# Mutating an antibody Fv against Spirochaetales NADH dehydrogenase

Target, NADH dehydrogenase from Spirochaetales (possibly one domain): MTTITVCMGSSCYSKGNSQNAEIIQRFIKNNNLTDTVVVKGSLCSEQCKLGPNIKINDKFFSNVLPETIEGLLERELGINK

Starting Fv, numbered sequentially along each chain: VH: QVQLVQSGAEVKKPGASVKVSCKGSGYTFTDGYIHWVRQAPGQRLEWIGEIDPKDGKTKYNQKFKGRVTLTVDISASTAYMELSSLRSEDTAVYYCARSLIRGHPAFYIWGQGTLVTVSS VL: DVVMTQSPLSLPVTPGEPASISCRSSQSLVGSDGSNRLNWYLQKPGQSPQLLIYGSFILMSGVPDRFSGSGSGTDFTLKISRVEAEDVGVYYCMQYFQTPYTFGQGTKVEIK

Every structure and change in binding here was computed, not measured.

## Heavy L100F and Y108N

This mutant was predicted to bind about as well as the start, which remained the running best. In CDR-H3, heavy Phe100 packed against target Met8 and Leu43, which leucine had only grazed, while heavy Asn108 gave up the tyrosine's packing on target Leu43. Gain and loss may have cancelled.

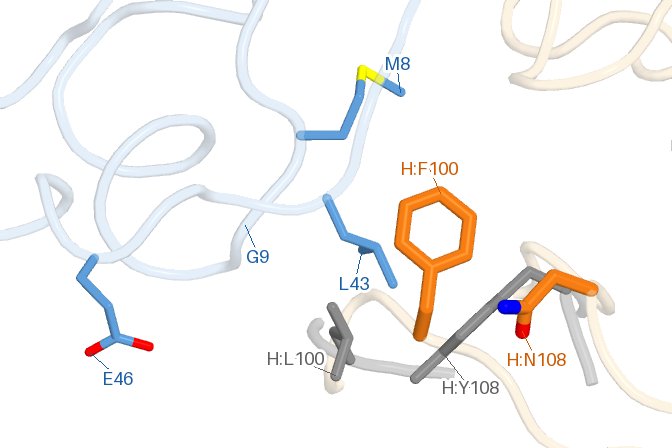
Heavy L100F and Y108N near target Met8, Gly9 and Leu43, with old side chains gray, new ones orange and target residues blue. These views use one predicted model apiece and draw its polar contacts as dashes; the text counts only contacts that most of the models share.

## Light L59A and S61Y

Incorporating these mutations reduced predicted affinity. Both CDR-L2 positions kept their backbone hydrogen bonds, light 59 with target Val39 and Gly41, and light 61 with target Gly41. However, light Ala59 lost the leucine's packing against target Lys40, a plausible cause of the decline.

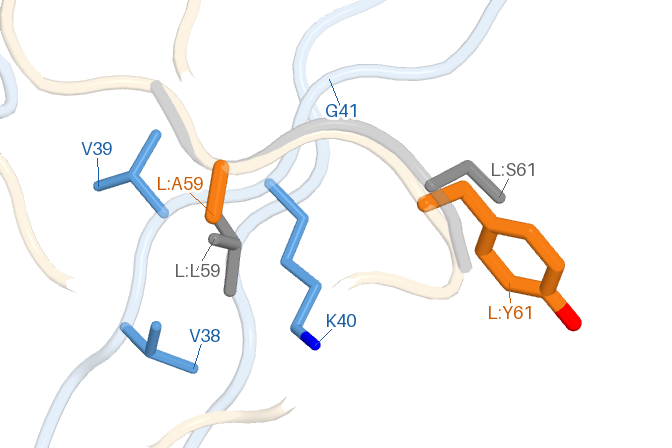
Light L59A and S61Y beside target Val38 through Gly41.

## Light G34A and F57L

The prediction was a large regression from the running best, with no reliable binding pose. Light Phe57 had rested on target Ala21, Gln25 and Val39, bridging a helix and a strand, while light Gly34 had only brushed target Glu22. Leucine may have covered that surface poorly, though neither mutation was tested alone.

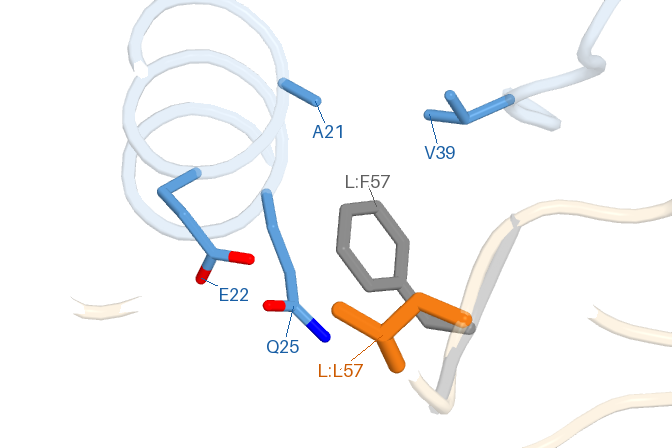
Light F57L, laid onto the earlier pose, near target Ala21, Glu22, Gln25 and Val39.

## Heavy L100A and light S61F

This mutant was expected to bind about as well as the running best and was not kept. Heavy Leu100 had made only glancing contacts, so alanine probably had little to lose. Light Phe61 preserved the backbone hydrogen bond to target Gly41, an interaction that needs no particular side chain.

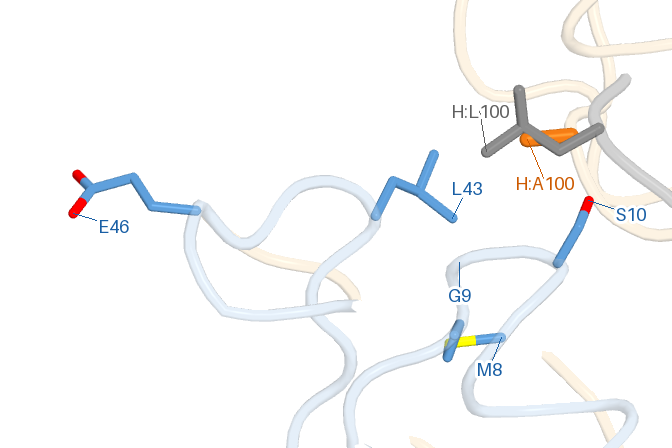
Heavy L100A near target Met8, Gly9, Ser10 and Leu43.

## Heavy D31S and light M60Q

The predicted call here was reduced binding. Heavy position 31, in CDR-H1, had no stable target contact before or after. Light Met60 had packed against target Met8, whereas glutamine merely skimmed target Gly41. Losing that hydrophobic contact may have hurt, although light Ile58 picked up packing on target Met8.

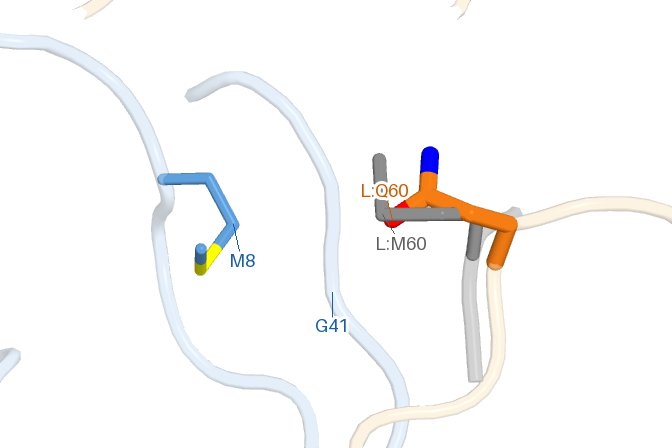
Light M60Q near target Met8 and Gly41.

## Heavy L100R with light D33E and L59Y

This variant was predicted to bind far worse and could not be placed confidently. Light Asp33 had hydrogen-bonded to target Ser18, and light Leu59 had paired with the target strand. Larger side chains could have disturbed either contact, or heavy Arg100 could have brought charge too near target Met8 and Leu43.

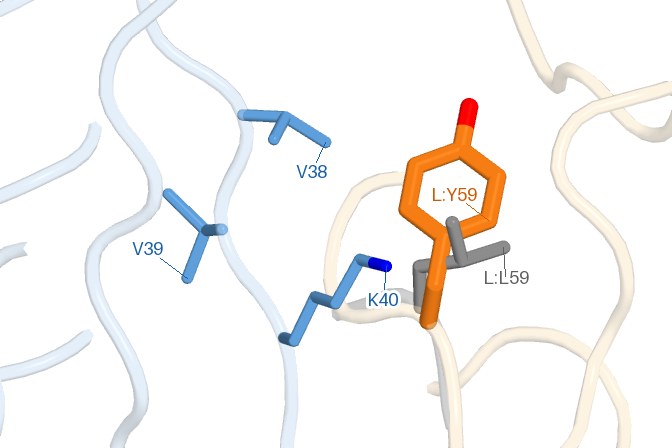
Light L59Y beside target Val38, Val39 and Lys40.

## Heavy I101T and H104F with light M60E

Incorporating these three boosted predicted affinity, making this the running best. Heavy His104 had scarcely reached target Tyr13, but phenylalanine packed against target Met8, Tyr13 and Leu43, a hydrophobic patch suited to a nonpolar ring. Heavy Thr101 kept the contact with target Tyr13 and added Ser10.

Light Glu60 lost the methionine's packing on target Met8, and light Ser61 lost its backbone bond. Meanwhile, light framework residue Tyr54 gained packing on target Gly41 and Leu43 and a hydrogen bond to the backbone of target Ser42. The gains apparently outweighed the losses, but no single mutation could be credited.

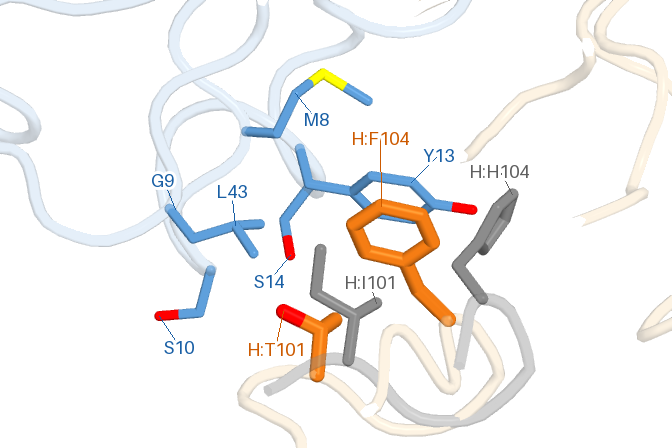
Heavy I101T and H104F near target Met8, Ser10, Tyr13 and Leu43.

## Heavy T101M and A106M with light S35K

This was a steep predicted regression, leaving no trustworthy pose. All three original residues had sat against the target: heavy Thr101 on Ser10 and Tyr13, heavy Ala106 on Leu43, and light Ser35 on Glu22. Longer side chains probably crowded the interface, despite the possible attraction between lysine and glutamate.

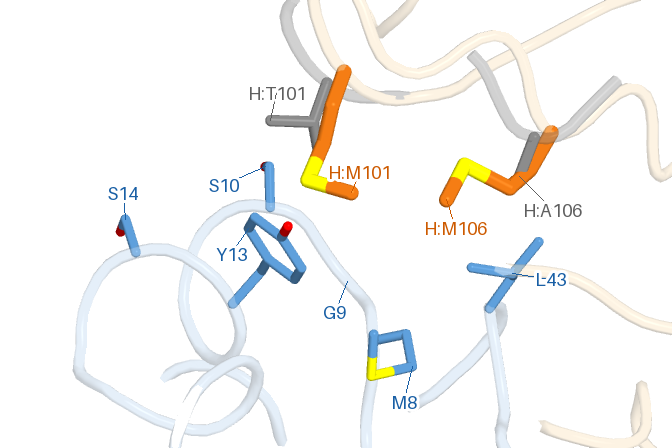
Heavy T101M and A106M near target Met8, Ser10, Tyr13 and Leu43.

## Heavy F104W and light S35A

This mutant was expected to bind less tightly than the running best. Heavy Trp104 retained target Met8 and Tyr13 but lost Leu43, and light Ala35 loosened the contact with target Glu22. Light Tyr54 also lost its bond to target Ser42. Extra packing by light Ile58 apparently did not compensate.

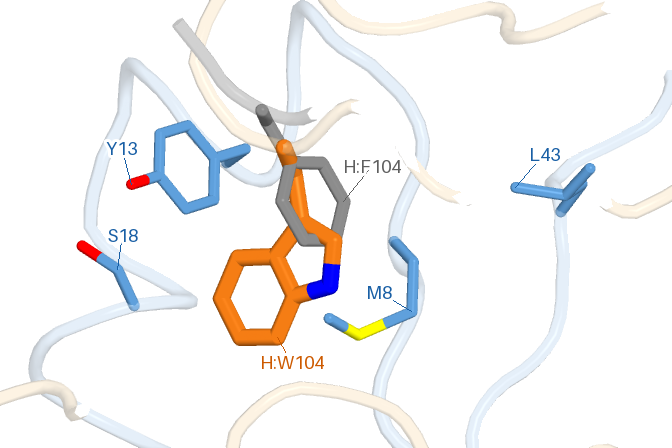
Heavy F104W near target Met8, Tyr13, Ser18 and Leu43.

## Heavy L100R and F104R with light F57V

The computed call was sharply reduced binding, without a dependable pose. Heavy Leu100 had packed against target Leu43, and heavy Phe104 against target Met8, Tyr13 and Leu43. Two arginines would be costly to bury there, and light Val57 probably could not span the surface that phenylalanine had covered.

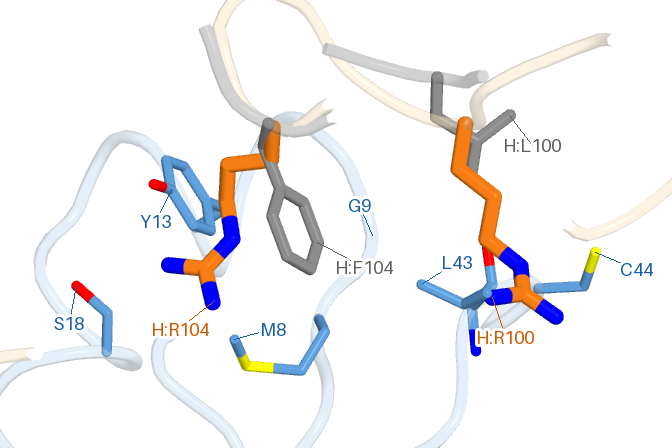
Heavy F104R and L100R, laid onto the earlier pose, near target Met8, Tyr13 and Leu43.

## Heavy F104L and light I58L

This variant was predicted to bind better and became the running best. Light Ile58 had packed only against target Lys40, while leucine also reached target Val6, Met8 and Gly41. Moving the branch point outward may have let it settle closer to the strands.

Heavy Leu104 held target Met8 and Tyr13 but released Leu43. Nearby, heavy Thr101 gained a hydrogen bond to the backbone of target Met8, and the backbone of heavy Gly103 gained one to target Tyr13. Either mutation, or both, could have driven the improvement.

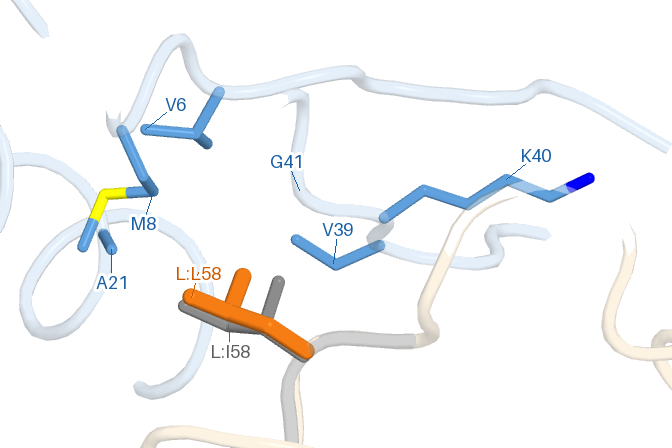
Light I58L near target Val6, Met8, Lys40 and Gly41.

## Heavy L104A and light F57Y

Incorporating this pair greatly reduced predicted affinity, and no convincing pose emerged. Alanine removed most of the heavy side chain that had covered target Met8 and Tyr13. Tyrosine added a hydroxyl where light Phe57 had fitted against target Ala21, Glu22, Gln25 and Val39, possibly with no room to spare.

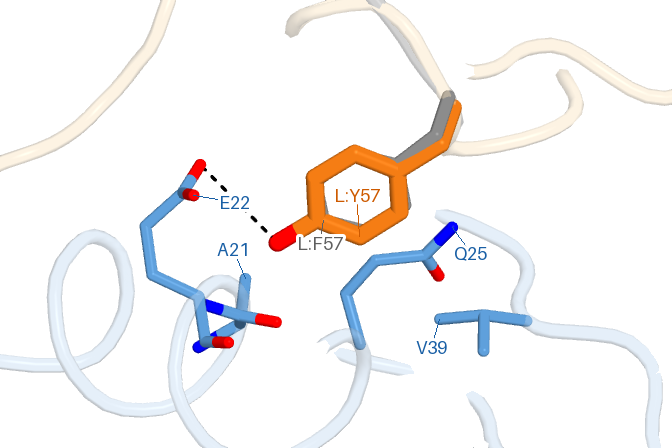
Light F57Y near target Ala21, Glu22, Gln25 and Val39.

## Heavy G103L and L104Y with light L58E

The prediction was a major step back from the running best, with the pose uncertain. Light Glu58 put a charge where leucine had contacted target Val6 and Met8, probably an unfavorable burial. Enlarging heavy Gly103 and Leu104 may also have distorted CDR-H3 around target Tyr13.

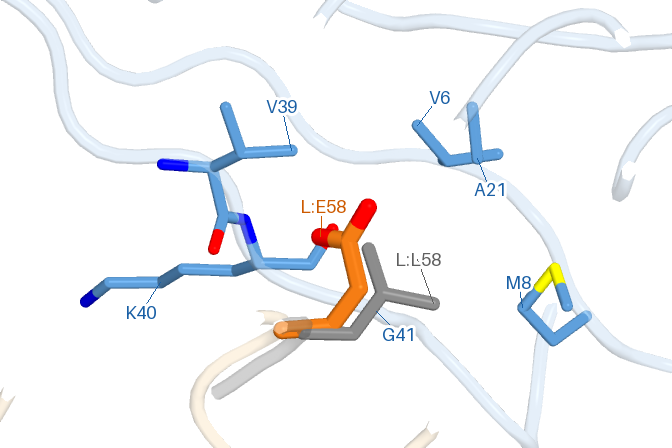
Light L58E, laid onto the earlier pose, near target Val6, Met8, Lys40 and Gly41.

## Light G34H and N36K

This mutant was expected to bind about as well as the running best and was not carried forward. In CDR-L1, light His34 stayed marginal to target Glu22, as glycine had. Light Lys36 turned a faint contact with that glutamate into a salt bridge and a backbone hydrogen bond. The cost of shedding water may have offset both.

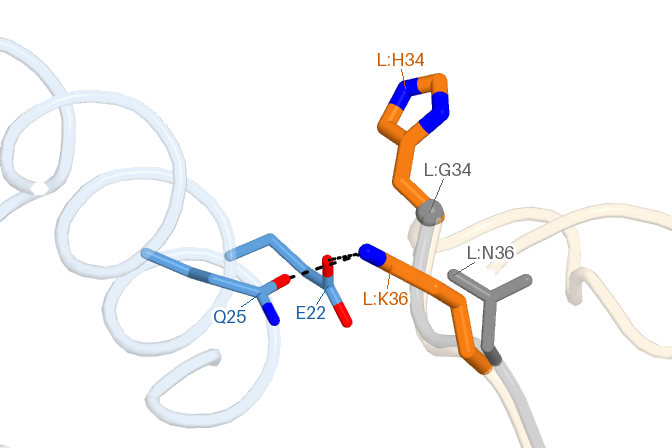
Light N36K and G34H near target Glu22 and Gln25.

## Heavy T101V and Y108D

The predicted call was little change in binding, so the running best stood. Heavy Val101 kept packing on target Gly9 and Tyr13 but, lacking a hydroxyl, lost the bond to target Met8. Heavy Asp108 only grazed target Leu43, where tyrosine had packed. Neither lost contact seemed essential.

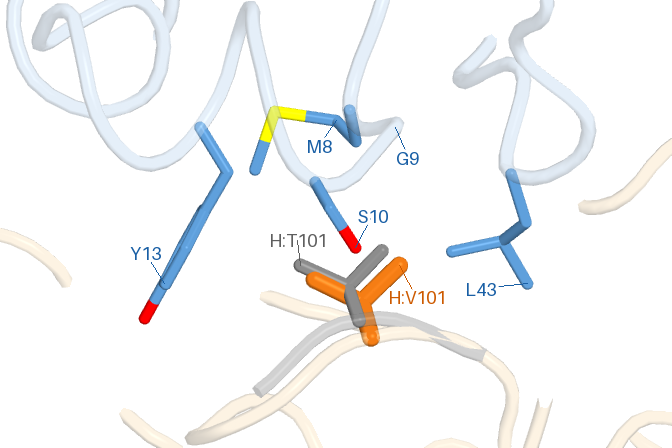
Heavy T101V near target Met8, Gly9, Ser10 and Tyr13.

## Heavy R102K and Y108D

This variant was predicted to bind better and became the running best. Heavy Lys102, like arginine, only brushed target Ser10 and Tyr13, while heavy Asp108 packed against target Leu43 as tyrosine had. The contacts did not explain the gain.

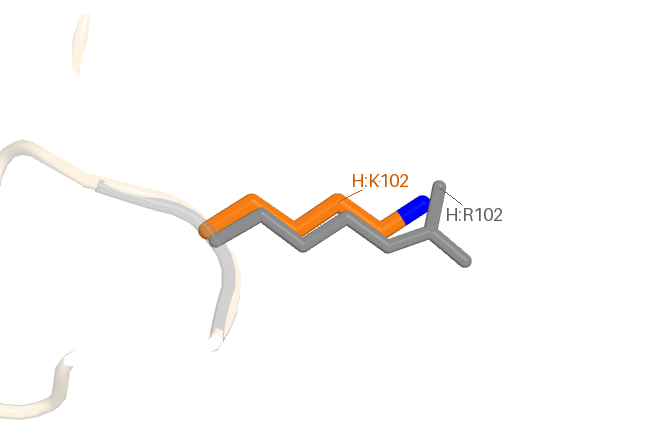
Heavy R102K, with no target residue close enough to be drawn.

## The overall best and what the predictions favored

The last mutant was the overall best, predicted to bind far better than the start, with a confidently modelled interface. It carried heavy I101T, R102K, H104L and Y108D, plus light I58L and M60E.

Final Fv: VH: QVQLVQSGAEVKKPGASVKVSCKGSGYTFTDGYIHWVRQAPGQRLEWIGEIDPKDGKTKYNQKFKGRVTLTVDISASTAYMELSSLRSEDTAVYYCARSLTKGLPAFDIWGQGTLVTVSS VL: DVVMTQSPLSLPVTPGEPASISCRSSQSLVGSDGSNRLNWYLQKPGQSPQLLIYGSFLLESGVPDRFSGSGSGTDFTLKISRVEAEDVGVYYCMQYFQTPYTFGQGTKVEIK

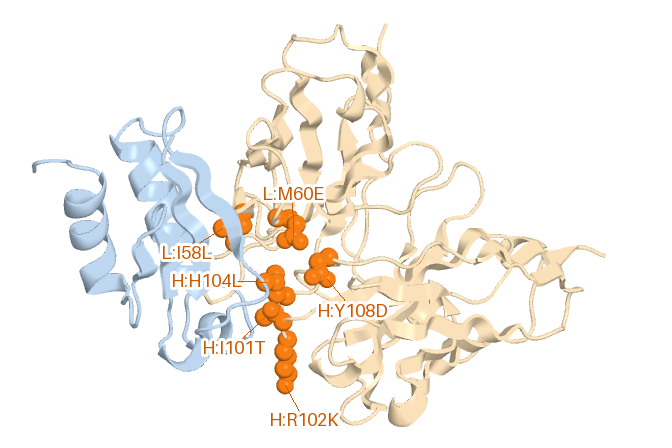
The final complex, with the target pale blue, the binder pale orange and side chains that differ from the start as orange spheres.

The predictions favored nonpolar cover around target Met8 and Tyr13. The best combination had leucine at heavy 104 and light 58, supported by light Tyr54, heavy Gly103 and a compact threonine or valine at heavy 101. Light Leu59 supplied backbone pairing and packing along the target strand, while light Asp33 and Phe57 held the helix. Every mutant replacing light Phe57 fared far worse, though always alongside other mutations.

The predictions disfavored combinations that put charge at heavy 100, heavy 104 or light 58, enlarged heavy 101, 103 or 106, or trimmed heavy 104 or light 59 to alanine. Adding a salt bridge to target Glu22 brought no predicted benefit, so a close hydrophobic fit looked like the better priority.